Designing a minibinder against EthD

The site on the ethyl tert-butyl ether degradation protein EthD from Pseudomonadota posed a mixed chemical problem. A loop carrying proline and leucine lay among helices rich in acidic and polar side chains, so a binder had to cover a small greasy patch while accommodating the charges around it.

Target sequence: MLKQIVLLKRRPGMTMEEFKDYYENVHSKLGEKYMPLARRYFRRYVCPEPNPITRQVEELDFDVVMEIWWDSREDFESTMESIGSGEIHRLFVEDEKKIFDRHSNRVFTVEEKESVMDRSWEGC

Starting minibinder, 71 residues: QTLGQRFAPFDIDDIKEVARQHGVPGYKEMNSTNAVHGILVVAKEKGKSYDEIQRLKSEVLDKLAEIYGNQ

Predicted structure:
């Protein structure tokens, strides 16, 4: 499983309510249509928490952690190629301009290491 | 019936023709990656599940590999 993460900030002048409404009802529908090989597609809207050291809620450089899960790198790369060209690319760029501060985006994949937190099944 | 059962023998023109038959816009100007992707977009619009779409992708790619791998 390959997990793509994109940190995104709303367009200047949008409230968080306007941003969520547009993303869920308009922009995400492009992704749902044009990413048929995506196994999962998430918008994880940020809820800032107090910093455990400073005890303060810090301002963040992003409003949403978007995730797409791909079964393979090939599915990821072929999809990026297809939506990054021609009319589909134009549709995405035009819609992105309506919702995001596009130059604030950060795109990456992760190497995931997972701990086993419940070992009671091993001990019976 | 799956979309893969309706495919003609594969080359790039065969993939474009299948894309045309499934109503993929702009099929004549597509490379094979974009044509296959368009077939999957149409399949999703027709309500195919994620697993059906993955099987269709594999069927199309296997046919392409069979045609070009025998050359």
């Amino acid at each position: 499983m390959l997990k793509q993460i994109v940190l995104l900030k709303r367009r200047p002048g949008m409230t968080m309510e306007e941003f969520k409404d547009y993303y869920e009802n308009v922009h995400s529908k492009l992704g749902e249509k044009y990413m048929p090989l995506a196994r999962r597609y998430f918008r994880r809207y940020v809820c800032p928490e107090p910093n455990p050291i400073t005890r303060q809620v810090e301002e963040l450089d992003f409003d949403v952690v978007m995730e797409i899960w791909w079964d393979s790198r090939e599915d990821f790369e072929s999809t990026m190629e297809s939506i990054g060209s021609g009319e589909i690319h134009r549709l995405f760029v035009e819609d992105e301009k309506k919702i995001f501060d596009r130059h604030s985006n950060r795109v990456f994949t992760v190497e995931e290491k997972e701990s086993v937190m419940d070992r009671s099944w091993e001990g019976c | 019936q799956t979309l893969g059962q309706r495919f003609a023998p594969f080359d790039i023109d065969d993939i474009k023709e299948v894309a045309r038959q499934h109503g993929v816009p702009g099929y004549k100007e597509m490379n094979s990656t974009n044509a296959v992707h368009g077939i999957l977009v149409v399949a999703k619009e027709k309500g195919k599940s994620y697993d059906e779409i993955q099987r269709l992708k594999s069927e199309v790619l296997d046919k392409l590999a069979e045609i070009y791998g025998n050359q």

All structures and outcomes here came from computational prediction and assessment of the interface, with nothing measured.

The starting binder met the target through its third and fourth helices. Its Leu40, Val41 and Ile53 gathered around target Pro36, while its Tyr50 lay along target residues Leu37 to Arg39. In each round, one mutation was made in the reference, meaning the best design so far, and was carried forward only if it improved on that design.

In round 1, Leu40→Ile was predicted to weaken binding sharply. The leucine, in the binder's third helix, had rested against target Pro36 and Leu37, and the variant could not be placed reliably on the target. Isoleucine is just as greasy but branches closer to the backbone and favors helices less, so shape or helix stability probably mattered here.

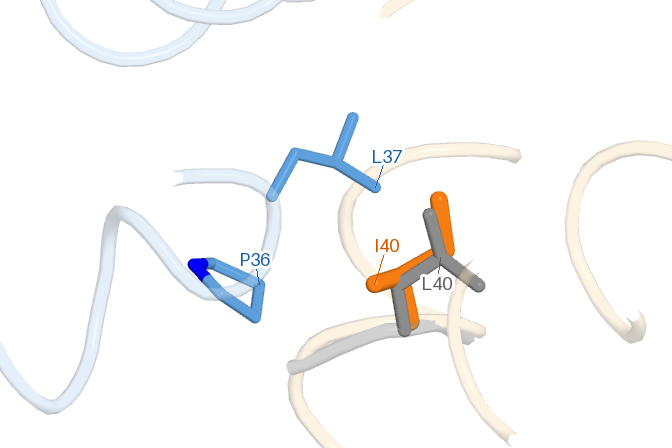
Leu40→Ile beside target Pro36 and Leu37, with the old side chain gray, the new one orange and target residues blue. These views use one predicted model apiece and draw its polar contacts as dashes; the text goes by what most predictions agree on, which may be fewer bonds.

Round 2 tried Lys57→Ile, and predicted affinity fell steeply. From the fourth helix, the lysine had laid its hydrocarbon stem against target Leu37 and formed a salt bridge with target Asp75. No dependable bound structure emerged for the variant. Isoleucine offers hydrocarbon without the reach or the charge, which suggested that this spot needed more than nonpolar contact.

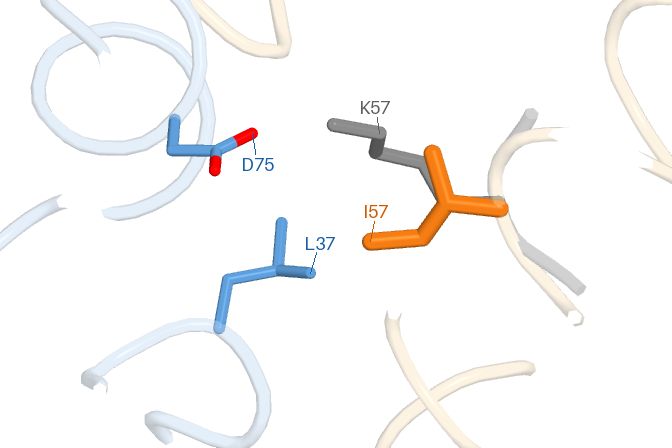
Lys57→Ile near target Leu37 and Asp75, with the variant laid onto the earlier design's pose.

Tyr50→Glu, in round 3, brought a large drop in predicted affinity. This fourth-helix tyrosine had covered target Leu37, Ala38, Arg39 and Asp71, with hydrogen bonds to Asp71 and the Leu37 backbone. The variant's position on the target was uncertain. Glutamate might seem a good partner for Arg39, but it removed the broad ring and probably brought a negative charge too close to Asp71.

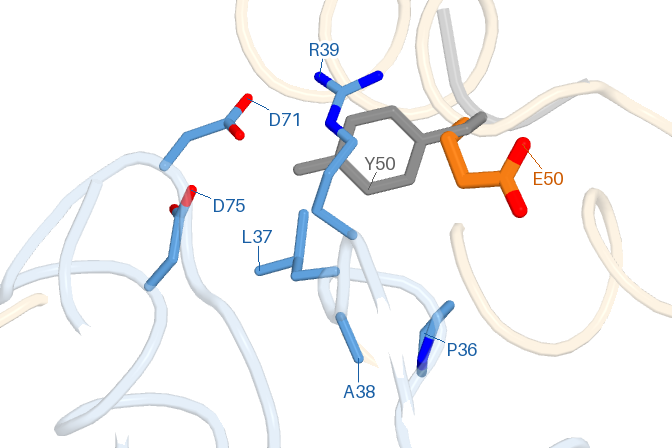
Tyr50→Glu with target Pro36 through Arg39, Asp71 and Asp75.

With Lys44→Arg in round 4, predicted affinity stayed about level. Like the lysine, the arginine reached from the third helix to hydrogen-bond with the backbone of target Glu32 and lean on Pro36. It also touched target Lys33, as did binder Val41 and Glu45, while binder Tyr50 lost its hydrogen bond to the Leu37 backbone. Either long, positive side chain seemed able to do the job, and the lysine stayed.

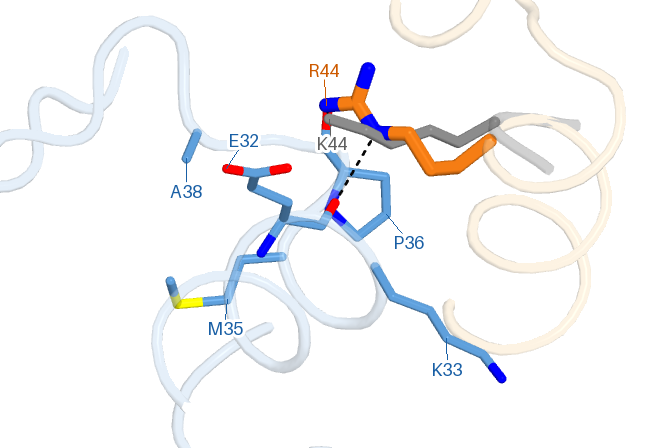
Lys44→Arg with target Glu32, Lys33, Met35, Pro36 and Ala38.

Round 5, His37→Ile, left predicted binding essentially unchanged. The third-helix histidine had touched target Tyr34 and Ser82 and hydrogen-bonded to the Tyr34 backbone, whereas isoleucine kept only the Ser82 contact. Elsewhere, binder Thr2 settled against target Ser78, the binder's Leu3 backbone hydrogen-bonded to that serine, and binder Thr33 hydrogen-bonded to target Glu81. These gains may have offset the loss, but the mutation was not kept.

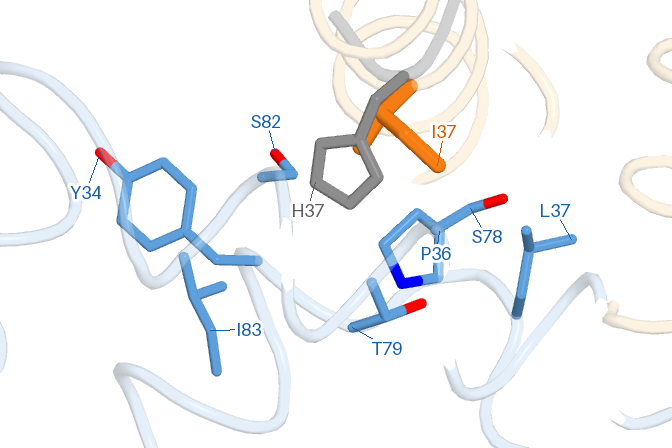
His37→Ile among target residues including Tyr34, Pro36, Leu37 and Ser82.

His37→Asp followed in round 6 and was predicted to weaken binding greatly. The histidine's contacts with target Tyr34 and Ser82 gave way to a complex too uncertain to interpret. Since isoleucine had been tolerated, losing the histidine's hydrogen bond was unlikely to be the whole reason. More plausibly, a short, charged side chain was costly to bury against an already acidic surface.

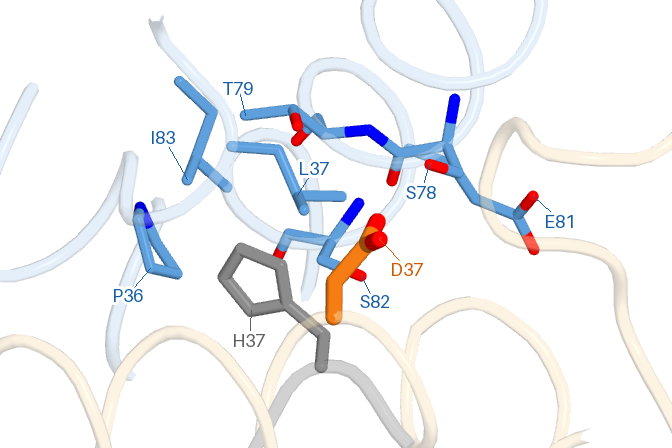
His37→Asp near target Pro36, Leu37, Glu81 and Ser82, with the variant laid onto the earlier design's pose.

In round 7, Gln54→Trp lowered predicted affinity. The glutamine, in the fourth helix, had hydrogen-bonded to target Asp75, and tryptophan did so too. However, binder Tyr50, one helical turn away, lost its bond to the target's Leu37 backbone, perhaps because of the added bulk. That bond had also disappeared without a net penalty in round 4, so it was at most a partial explanation.

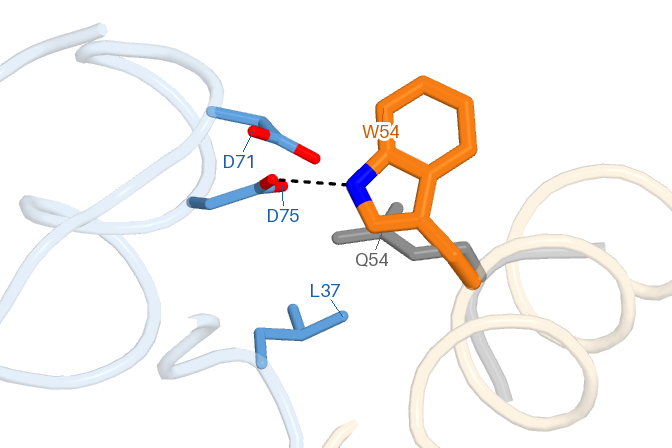
Gln54→Trp with target Leu37, Asp71 and Asp75.

Round 8 introduced Gln5→Glu, which was predicted to strengthen binding and became the new reference. Neither residue at this first-helix position made a lasting contact with the target, so the contacts did not explain the gain. A negative charge near the start of a helix often stabilizes it, and such an indirect effect was one possibility.

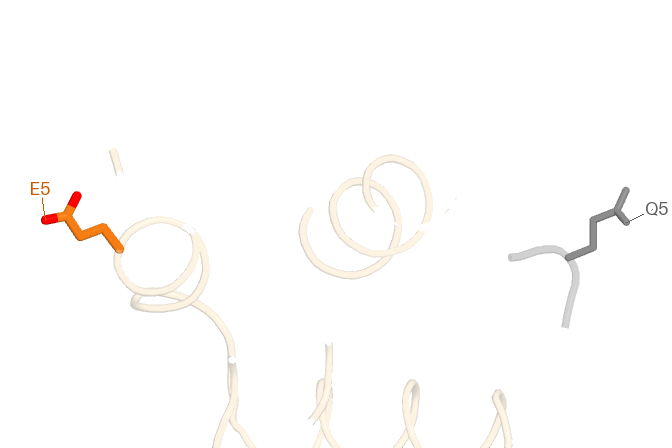
Gln5→Glu, with the old binder laid onto the new pose and no target residue close enough to draw.

Arg6→Lys, in round 9, made no appreciable difference to predicted affinity. In the current reference, this first-helix arginine lay against target Glu74 and formed a salt bridge with it, an interaction not seen consistently in the starting design. Lysine preserved both the packing and the bridge, and binder His37 gained contact with target Tyr34. The two positive side chains appeared interchangeable, and arginine was retained.

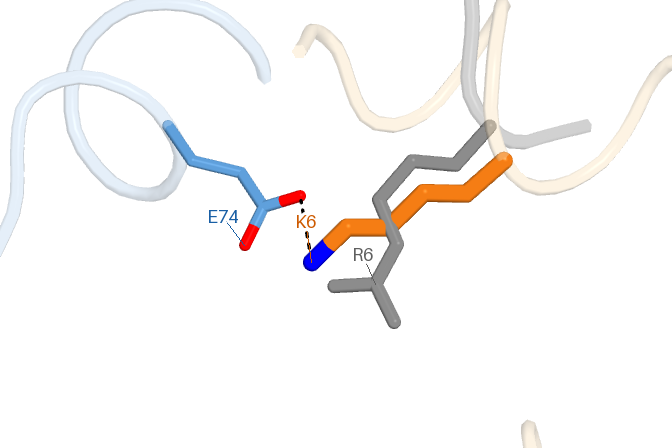
Arg6→Lys beside target Glu74.

Predicted affinity fell with Tyr50→Ser in round 10. Of the tyrosine's spread of contacts from target Leu37 to Arg39 and Asp71, the small serine kept only a touch on Arg39, and it made neither hydrogen bond. Binder Asp51 gained a salt bridge to Arg39, while binder Lys44 lost its bond to the target's Glu32 backbone. A hydroxyl evidently could not stand in for tyrosine without the ring that positioned it and covered the loop.

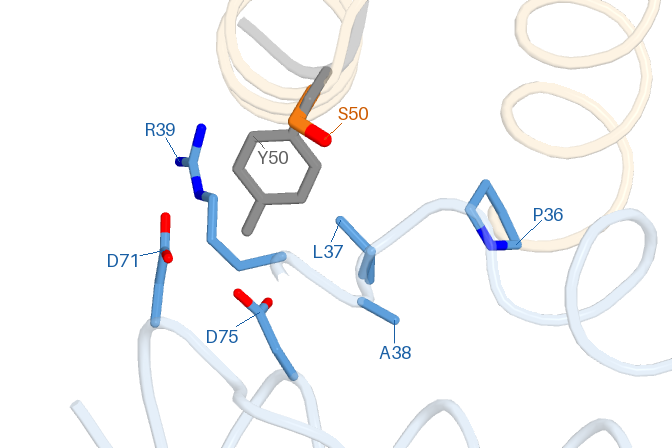
Tyr50→Ser with target Pro36 through Arg39, Asp71 and Asp75.

Round 11 tested Ile53→Thr, and the predicted loss of affinity was large. Both residues sat against target Pro36 from the fourth helix, so the contacts alone did not account for it. Threonine is smaller and carries a hydroxyl, which may have made it a poor partner for the proline ring or loosened the binder's own nonpolar packing.

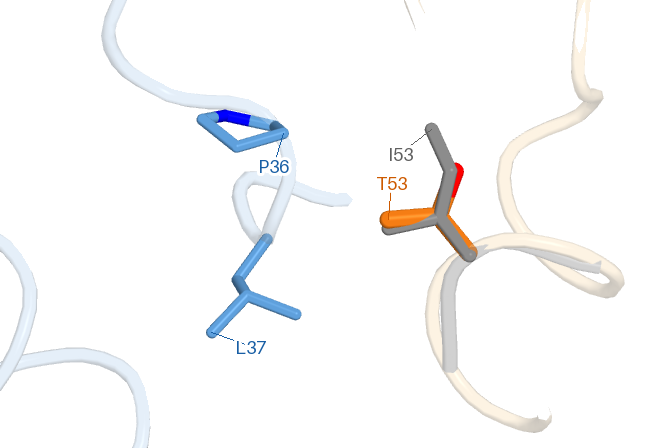
Ile53→Thr beside target Pro36 and Leu37.

In round 12, Tyr50→Gln was predicted to weaken binding severely. Glutamine touched target Arg39 and hydrogen-bonded to the Pro36 backbone, but gave up the tyrosine's contacts with Leu37, Ala38 and Asp71. Binder Asp51 picked up a salt bridge to Arg39, and binder Gln54 a hydrogen bond to Asp71, without rescuing the design. Together with glutamate and serine, this pointed to the aromatic ring as the missing feature, although the contacts did not show why glutamine fared worse than serine.

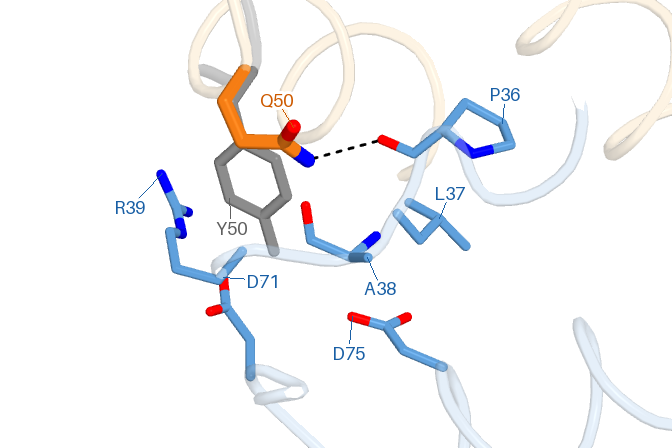
Tyr50→Gln with target Pro36 through Arg39, Asp71 and Asp75.

Lys44→Glu, in round 13, sent predicted affinity far down, and no trustworthy binding arrangement was found. The lysine had touched target Pro36 and donated a hydrogen bond to the Glu32 backbone. Arginine could donate that bond too, but a glutamate carboxylate cannot, and it would probably be repelled by the backbone oxygen and the nearby acid.

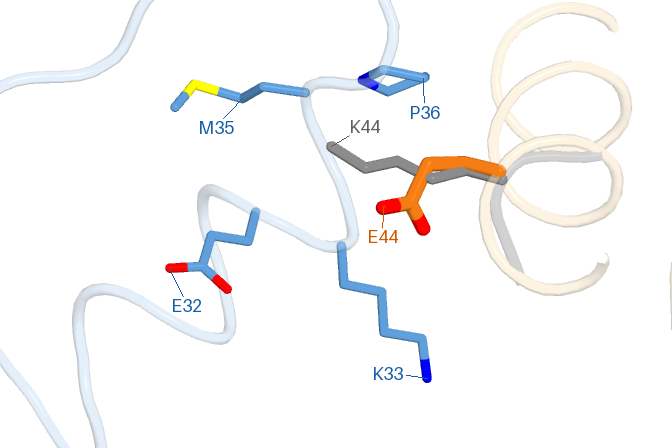
Lys44→Glu near target Glu32, Lys33, Met35 and Pro36, with the variant laid onto the earlier design's pose.

Predicted affinity rose in round 14 with Tyr68→His, which joined Gln5→Glu in the reference. The position lay toward the end of the fourth helix, and neither ring touched the target consistently. The contacts offered no reason for the improvement, which may have arisen within the binder's own fold.

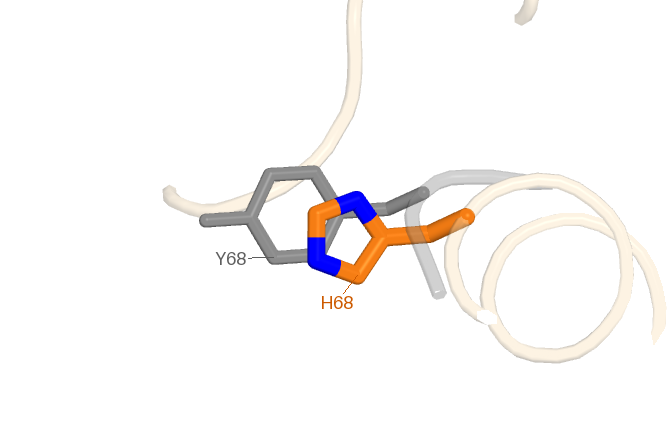
Tyr68→His, with no target residue close enough to draw.

Round 15, Val41→Ala, was predicted to weaken binding. The third-helix valine had nestled against target Tyr34 and Pro36, whereas alanine only grazed Lys33 and Pro36. Binder Glu45 also lost its salt bridge to target Lys33. The smaller side chain probably left this nonpolar patch underfilled and the neighboring charge pair less well supported.

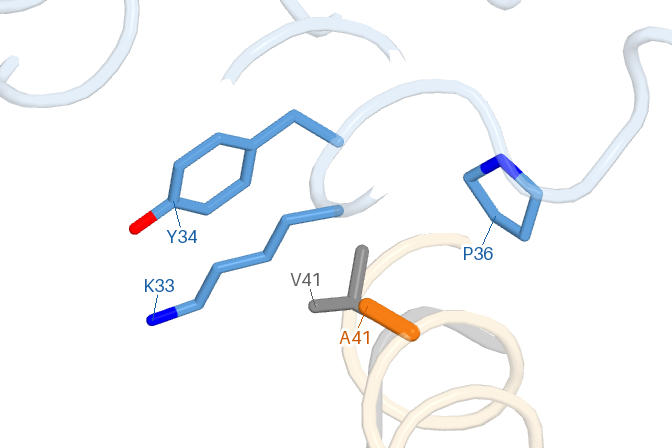
Val41→Ala with target Lys33, Tyr34 and Pro36.

Gln21→Glu, in round 16, left predicted affinity much as it was and was not adopted. This second-helix position had no persistent target contact before or after. The same substitution had helped at binder position 5, so added negative charge was apparently not a general benefit.

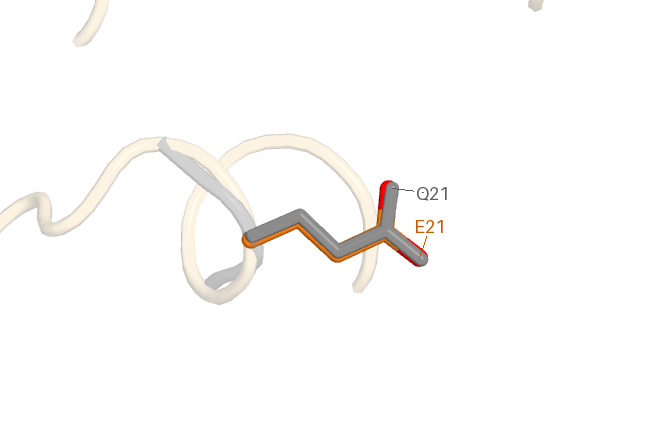
Gln21→Glu, with no target residue close enough to draw.

In round 17, Phe7→Leu raised predicted affinity and was carried into the reference. Neither side chain at this first-helix position engaged the target steadily, and the only contact change was the loss of a hydrogen bond between binder Thr33 and target Glu81. That did not explain a gain, though leucine may have let the first helix sit more comfortably against the rest of the binder.

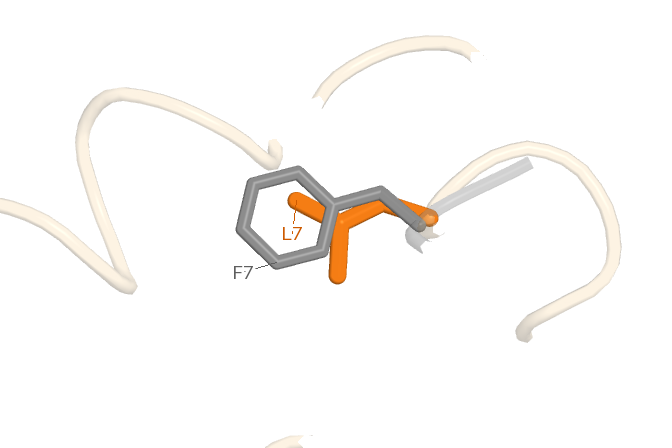
Phe7→Leu, with no target residue close enough to draw.

Round 18 made Arg6→Gln, and predicted affinity fell. The arginine's packing and salt bridge with target Glu74 vanished, and glutamine found no steady partner. Binder Leu3 also left Glu74, and binder Asn34 lost a hydrogen bond to target Ser85. New contacts, from binder Thr2 to target Glu77, the Leu3 backbone to Ser78 and Val41 to Lys33, did not compensate. Because lysine had been tolerated, positive charge was the likely requirement.

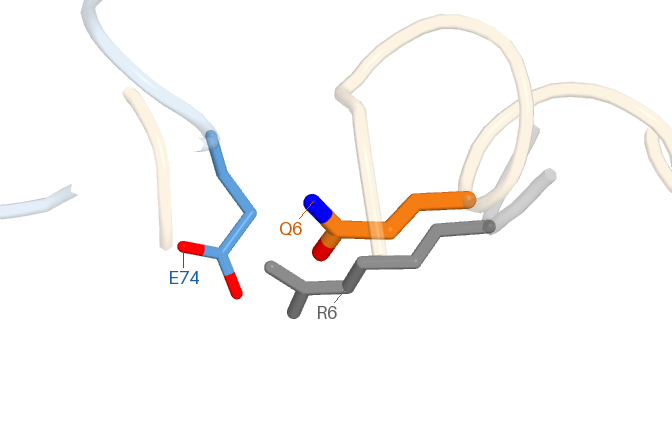
Arg6→Gln beside target Glu74.

The best design overall carried Gln5→Glu + Phe7→Leu + Tyr68→His and was predicted to bind far more strongly than the start, with a confidently modelled interface.

Final sequence: QTLGERLAPFDIDDIKEVARQHGVPGYKEMNSTNAVHGILVVAKEKGKSYDEIQRLKSEVLDKLAEIHGNQ

None of the retained mutations made steady target contact, so their benefits were presumably indirect. The original contacts persisted, now joined by binder Leu3 against target Glu74 and Ser78, binder Arg6 and Lys57 pairing with Glu74, and binder Asn34 bonding to Ser85.

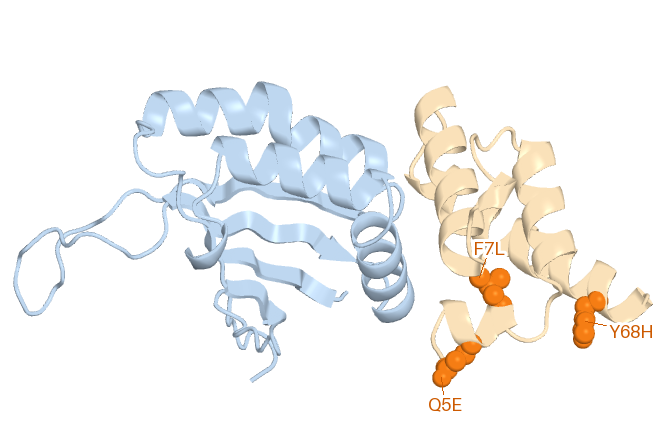
The whole final complex, with the target pale blue, the binder pale orange and the side chains that differ from the start as orange spheres.

For this target, the predictions favored a closely fitted nonpolar cluster around its Pro36 and Leu37, supplied by binder Leu40, Val41 and Ile53, with Tyr50 adding a ring over the loop and hydrogen bonds to Asp71 and the backbone. Around that center they favored long, positive side chains: lysine or arginine at binder position 44 for the Glu32 backbone and at position 6 for Glu74, and lysine at 57 for Asp75. Binder position 37 accepted histidine or isoleucine, and position 54 did better with glutamine than with bulky tryptophan. The changes to avoid were acids at binder positions 37, 44 and 50, loss of the positive charge at 6 or 57, and any of the tested ways of shrinking, reshaping or adding polarity to the central cluster.